# Side-chain replacements in a nanobody against a DUF35 protein

The starting design is a 122-residue nanobody (VHH), modelled with all three CDR loops and part of its framework against a DUF35 domain-containing protein from Halobacteriales.

Target sequence: MSLTHDDWTTALENGDLLGVRCSDCGATYGTPFAVCNDCGGRDLETTELPEEGEIYTETTVQVPPTGFEGPYQVGTVQLDGARVTARLEGDVEIGDRVVFDGAIDESGDIAPVFRAE

Starting design: EVQLLESGGGEVQPGGSLRLSCAASGFTISTVNMSWYRQAPGKQREWVSVILKNGNTFYAESVKGRFTISRDNAKNTLYLQMSSLRAEDTAVYYCTSRLRISEGYLRLRRYWGQGTLVTVKP

All structures and binding effects here are computed, not measured. Numbering runs sequentially along each chain and follows no antibody scheme.

The binder's CDR1 and CDR2 rest on the target helix bearing D7, T10, A11, E13 and N14. CDR3 reaches the adjoining loop and the target strand around D101 to I104, while the framework meets target R21, E45, T47 and E48. Each design below makes replacements in the baseline, the best binder so far, which is initially the starting design.

## L to H at position 52, R to Y at position 98

Together, these replacements push predicted binding sharply downward. In the baseline, binder L52 lies against target D7, T10 and A11, and binder R98 forms a salt bridge with target E51. The variant cannot be placed reliably, so its contacts are unknown. Either a poorer fit to the helix or the lost charge could contribute. Neither replacement is kept.

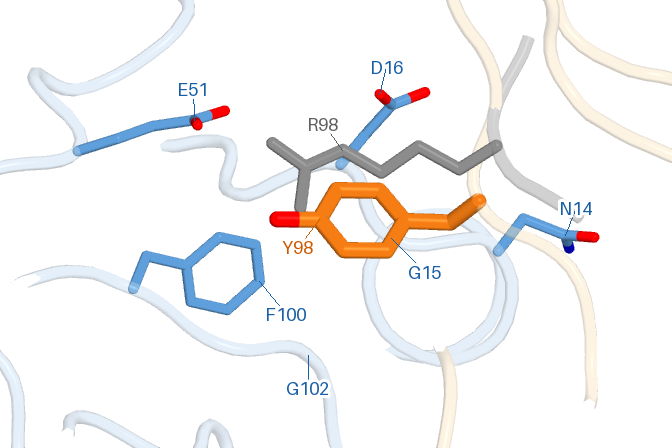
R to Y at position 98, with the old side chain gray, the new one orange, and target residues including N14, G15 and E51 blue. Dashes in these pictures mark polar contacts in a single prediction; some don't hold up in repeat predictions, and the text doesn't count them.

## K to H at position 53

The binder is modified through K to H at position 53, and its predicted affinity holds roughly steady. Histidine still touches target T10 but trades a salt bridge with target E13 for a hydrogen bond to N14. That bridge therefore seems replaceable. The baseline stands.

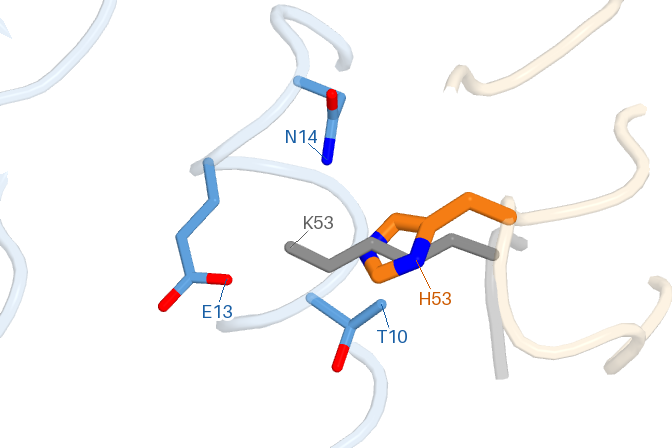
K to H at position 53, beside target T10, E13 and N14.

## K to L at position 53, F to K at position 58

This variant is predicted to be affinity-lowering. Binder L53 leaves target T10 and E13 for N14. Binder K58 keeps the ring's neighbours and adds a salt bridge to target D7, but framework bridges to target R21 and E45 disappear. The new pairing may not repay these losses, and both replacements are dropped.

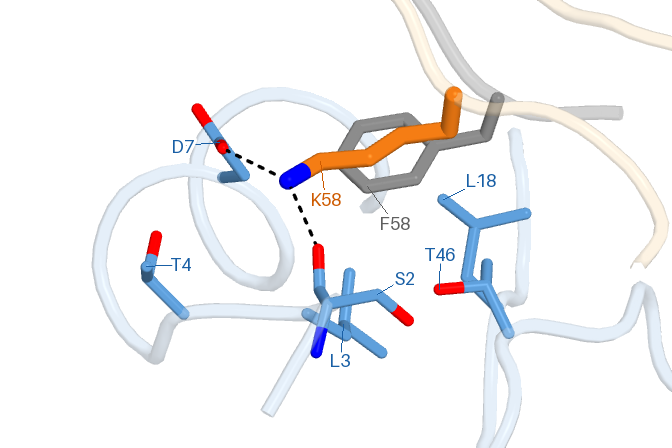
F to K at position 58, near target S2, L3, D7 and T46.

## L to I at position 108

Set against the baseline, the L to I variant is predicted to bind more weakly. Both side chains touch target N14, but binder N33 loses its backbone hydrogen bond there, and binder E61 loses its bridge to target R21. Since the two residues are isomers, side-chain shape probably matters here. Leucine stays.

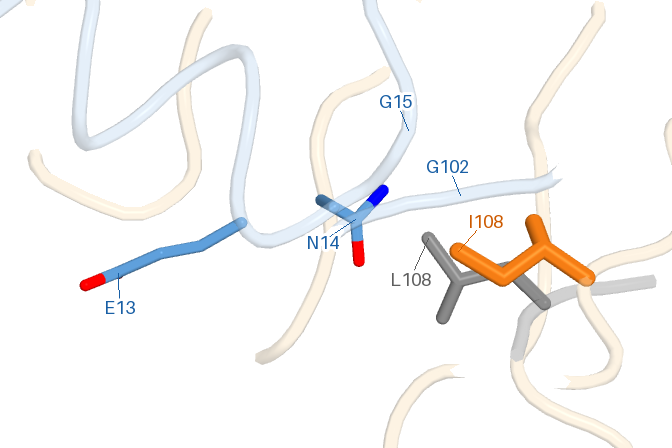
L to I at position 108, with target E13, N14, G15 and G102.

## N to L at position 33, R to Y at position 110

What this pair does to predicted binding is reduce it greatly. In the baseline, binder N33 hydrogen-bonds to target D16 and the A11 backbone, while binder R110 pairs with target D16 and E51. No dependable model of the new complex emerges, but leucine's side chain cannot hydrogen-bond and tyrosine lacks arginine's charge, so lost polar partnerships are a plausible cause. The pair is discarded.

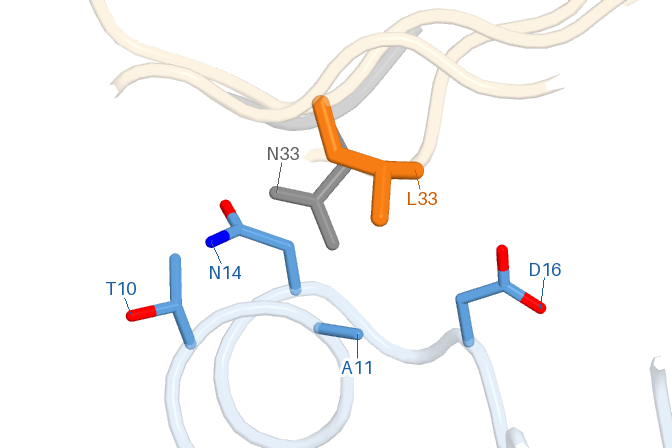
N to L at position 33, among target T10, A11, N14 and D16.

## F to T at position 58, R to G at position 107

These replacements move predicted binding essentially nowhere. Binder T58 keeps target T46 but releases L3 and D7. Glycine at 107 exchanges the salt bridge to target D101 for a hydrogen bond between backbones, and removes a positive charge near target R115. Gains and losses may cancel. The baseline is unchanged.

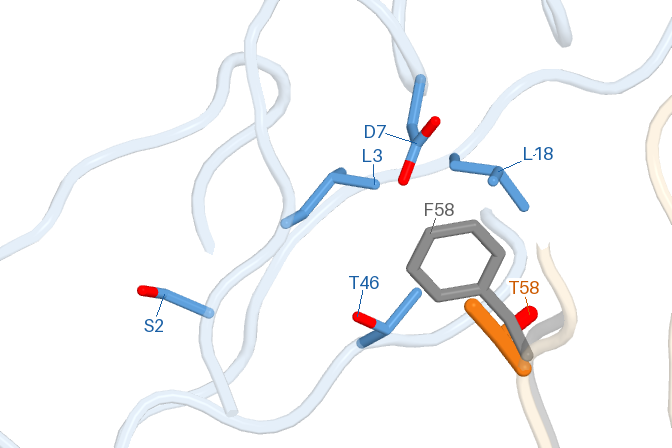
F to T at position 58, near target L3, D7 and T46.

## L to Y at position 52, K to L at position 53

The binder is modified at these neighbouring positions, and its computed affinity falls steeply. The original residues cover the target helix from D7 to E13, whereas the variant's placement is uncertain. Tyrosine may be too bulky for leucine's site, although its effect cannot be separated from that of binder L53. Neither is retained.

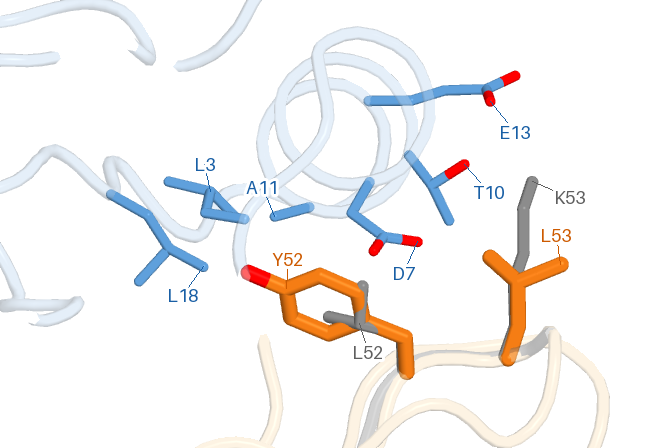
L to Y at position 52 and K to L at position 53, overlaid on the earlier design's pose near target D7, T10, A11 and E13.

## V to S at position 32

The V to S variant is predicted to be affinity-preserving. Valine rests against target N14, which serine only grazes, and binder K53 shifts its contact from target T10 to N14. The valine contact appears to contribute little, or to be easily compensated. The baseline stands.

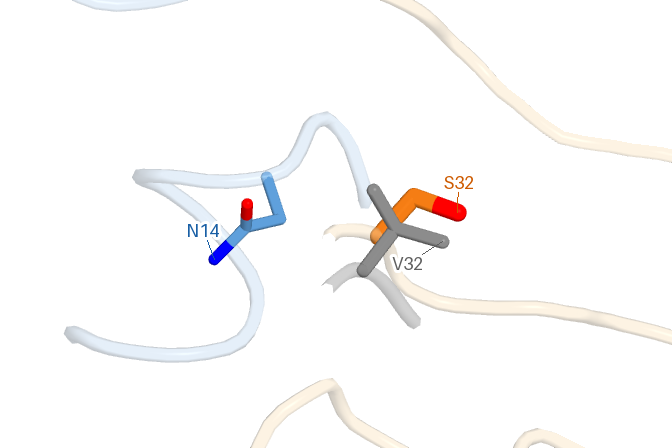
V to S at position 32, beside target N14.

## R to K at position 98

Compared with the baseline, the R to K variant is predicted to bind more tightly. Lysine preserves the salt bridge to target E51, gives up contact with F100, and adds a hydrogen bond to the target backbone at G15. Its shorter side chain may position the same charge better against this loop. The bridge from binder E61 to target R21 lapses here too, which suggests it is dispensable. This design becomes the baseline.

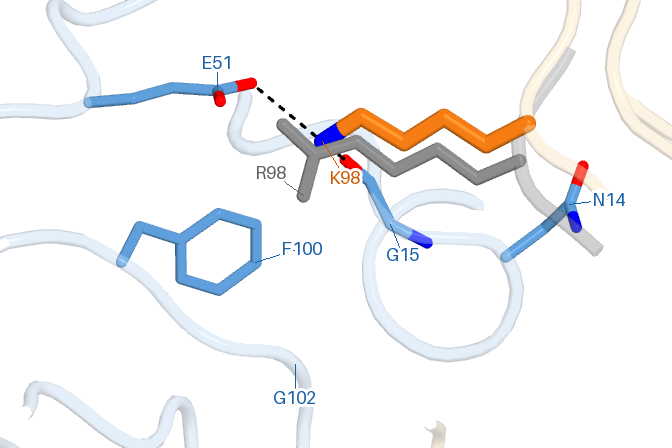
R to K at position 98, with target N14, G15, E51 and F100.

## F to R at position 58, Y to N at position 105

What these replacements do to modelled binding is weaken it severely. Binder R58 gains a salt bridge to target D7 and a hydrogen bond to the S2 backbone. In the current baseline, binder Y105 hydrogen-bonds to target E89 and leans on I104, but asparagine finds no lasting partner. Losing that reach may outweigh the new bonds. Both are dropped.

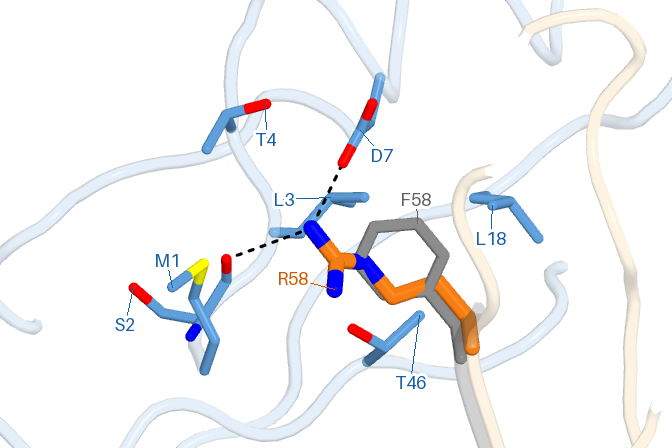
F to R at position 58, near target S2, L3, D7 and T46.

## N to M at position 33, L to H at position 108

This pair drives predicted binding far downward. Binder M33 touches target N14 and D16 but makes none of asparagine's hydrogen bonds. Binder H108 keeps target N14, adds G15 and bonds to the E13 backbone, while binder K53 loses its bridge to that glutamate. The contacts make position 33 the likelier cause, without isolating it. The baseline is unchanged.

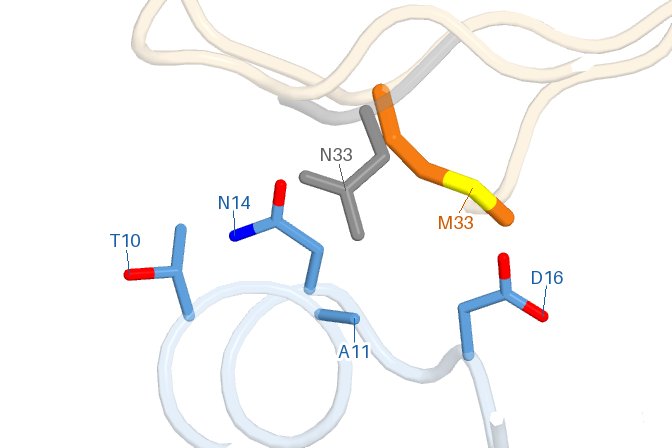
N to M at position 33, among target T10, A11, N14 and D16.

## Y to R at position 105, L to Y at position 108

The binder is modified through these CDR3 replacements, and its predicted affinity rises. Where tyrosine offered target E89 a hydrogen bond, binder R105 forms salt bridges with E89 and D101, bonds to the D101 backbone and lies along I104 and V113. Arginine seems well matched to a patch where acids adjoin nonpolar groups.

Binder Y108 extends leucine's contact with target N14 to E13 and G15, and hydrogen-bonds to the E13 backbone. Either replacement could supply the gain, and both join K98 in the baseline.

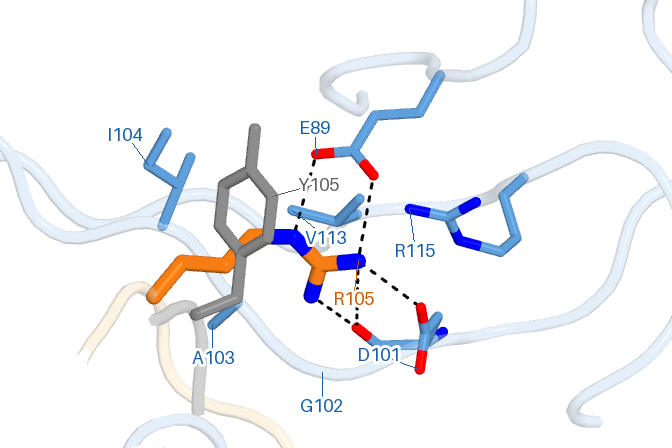
Y to R at position 105, with target E89, D101, I104 and V113.

## L to H at position 52, K to L at position 98

This variant is predicted to be strongly affinity-lowering. Leucine at 98 cannot reproduce lysine's bonds to target E51 and G15, and histidine puts a polar ring where binder L52 meets the helix. With no trustworthy arrangement of the complex, these explanations remain chemical inference. Neither replacement is kept.

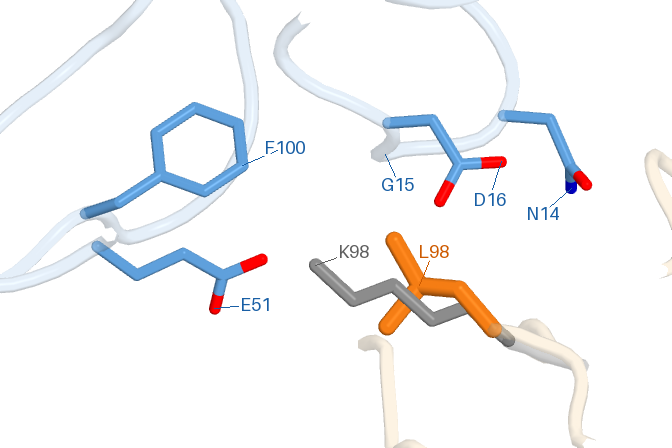
K to L at position 98, overlaid on the earlier design's pose near target G15, D16 and E51.

## L to F at position 52, R to F at position 107

Against the baseline, this double phenylalanine variant is expected to bind far more weakly. It removes the charge that pairs binder R107 with target D101, and enlarges the side chain facing target D7, T10 and A11. Its contacts cannot be resolved, though hydrophobicity alone may be insufficient at position 52. The pair is discarded.

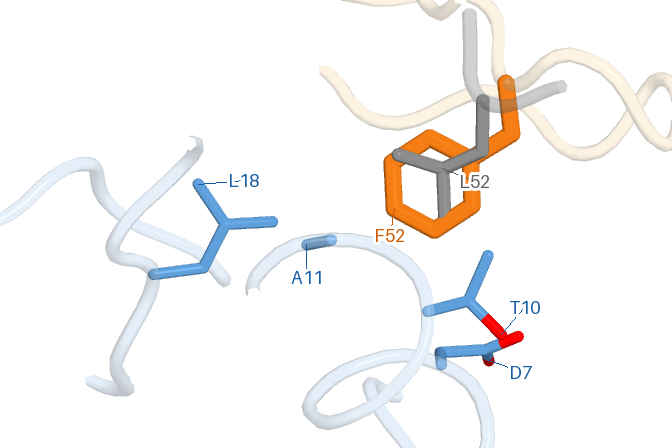
L to F at position 52, beside target D7, T10, A11 and L18.

## V to S at position 32, Y to I at position 59

What this pair does to predicted binding is essentially nothing. Binder S32 again loosens the contact with target N14, and either residue at 59 only brushes target T46. Binder K53 also loses its bridge to target E13 without evident cost. Both replaced positions look peripheral, and the baseline stands.

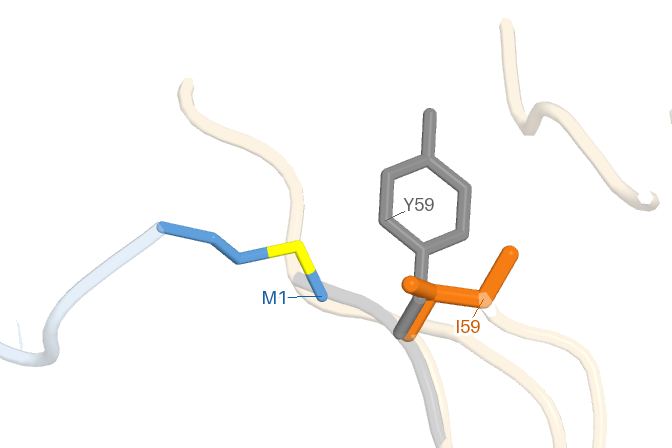
Y to I at position 59, with target M1.

## K to V at position 53, Y to F at position 108

Together, these replacements push predicted binding upward. Binder V53 gives up target T10 and the E13 salt bridge to settle against N14. Binder F108, lacking the hydroxyl, loses the bond to the target E13 backbone but keeps N14 and G15 and reaches G102. Nonpolar contact may be worth more here than polar bonds that compete with water, though neither replacement is tested alone. Both enter the baseline.

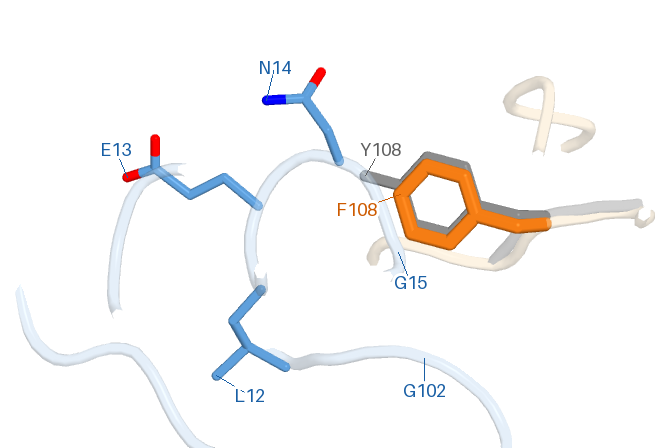
Y to F at position 108, among target E13, N14, G15 and G102.

## L to S at position 52, R to Y at position 105

The binder is modified at both positions, and its computed affinity drops sharply. Binder S52 holds none of leucine's helix contacts, probably because it is too short. Binder Y105 still meets target I104 and V113 and gains a hydrogen bond to R115, but the bridges to target E89 and D101 vanish. Separate parts of the interface thus lose contacts at once. Neither replacement is retained.

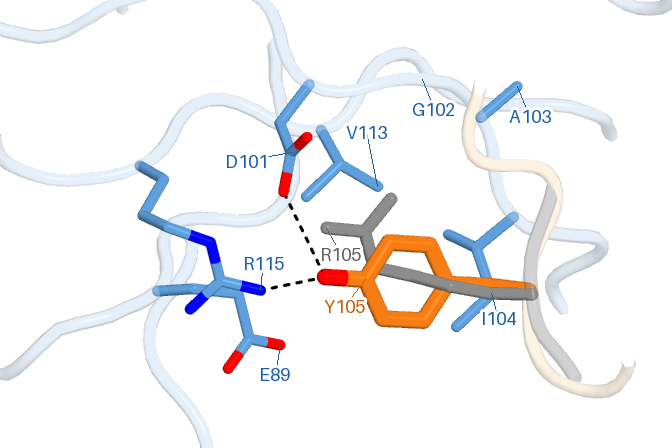
R to Y at position 105, with target E89, D101, I104, V113 and R115.

## K to H at position 98, R to F at position 105

This variant is computed to be affinity-lowering. Binder H98 keeps its bond to target G15 but trades the E51 salt bridge for a hydrogen bond to D16. Binder F105 touches target R87, E89 and I104 without arginine's ionic pairing, and framework bridges to target R21 and E45 also lapse. Less positive charge against an acidic surface is a reasonable explanation. The baseline is unchanged.

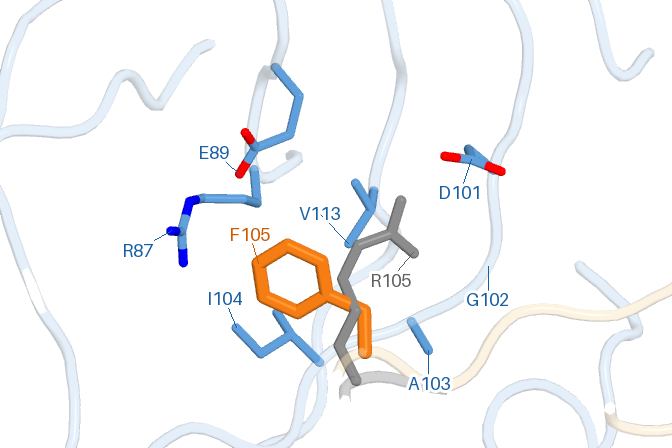
R to F at position 105, near target R87, E89, D101 and I104.

## The resulting design

The best design overall carries K to V at position 53, R to K at position 98, Y to R at position 105 and L to F at position 108, the last by way of tyrosine. It is predicted to bind far better than the starting design, and its interface is modelled with confidence.

Final sequence: EVQLLESGGGEVQPGGSLRLSCAASGFTISTVNMSWYRQAPGKQREWVSVILVNGNTFYAESVKGRFTISRDNAKNTLYLQMSSLRAEDTAVYYCTSKLRISEGRLRFRRYWGQGTLVTVKP

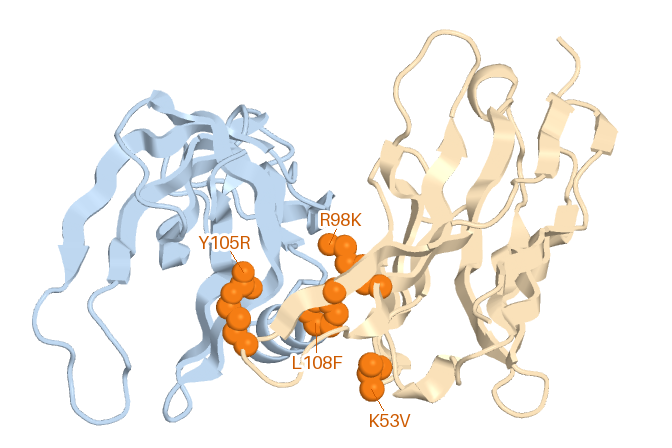
The whole final complex, with the target pale blue, the binder pale orange, and side chains that differ from the start as orange spheres.

## What this target wants from a binder

The predictions favor positive charges in CDR3 that reach the target's acids: binder K98 for E51, binder R105 for E89 and D101, and binder R110 for D16, E48 and E51. Placement seems to matter as well as charge. Lysine outperforms arginine at 98, the only gain traced to a single replacement, while designs with either residue at 58 fare worse despite bridging to target D7.

Along the target helix, the predictions favor leucine at binder position 52 and a hydrogen-bonding asparagine at 33. Every design replacing either does far worse, although each also carries another replacement. Around target N14, they favor binder V53 together with F108. Binder Y37, W47 and L106 support the interface but are never varied, whereas positions 32 and 59 appear tolerant.

On this computed evidence, the choices to avoid are rings or serine at 52, nonpolar residues at 33, isoleucine at 108, and loss of positive charge at 98, 105 or 110.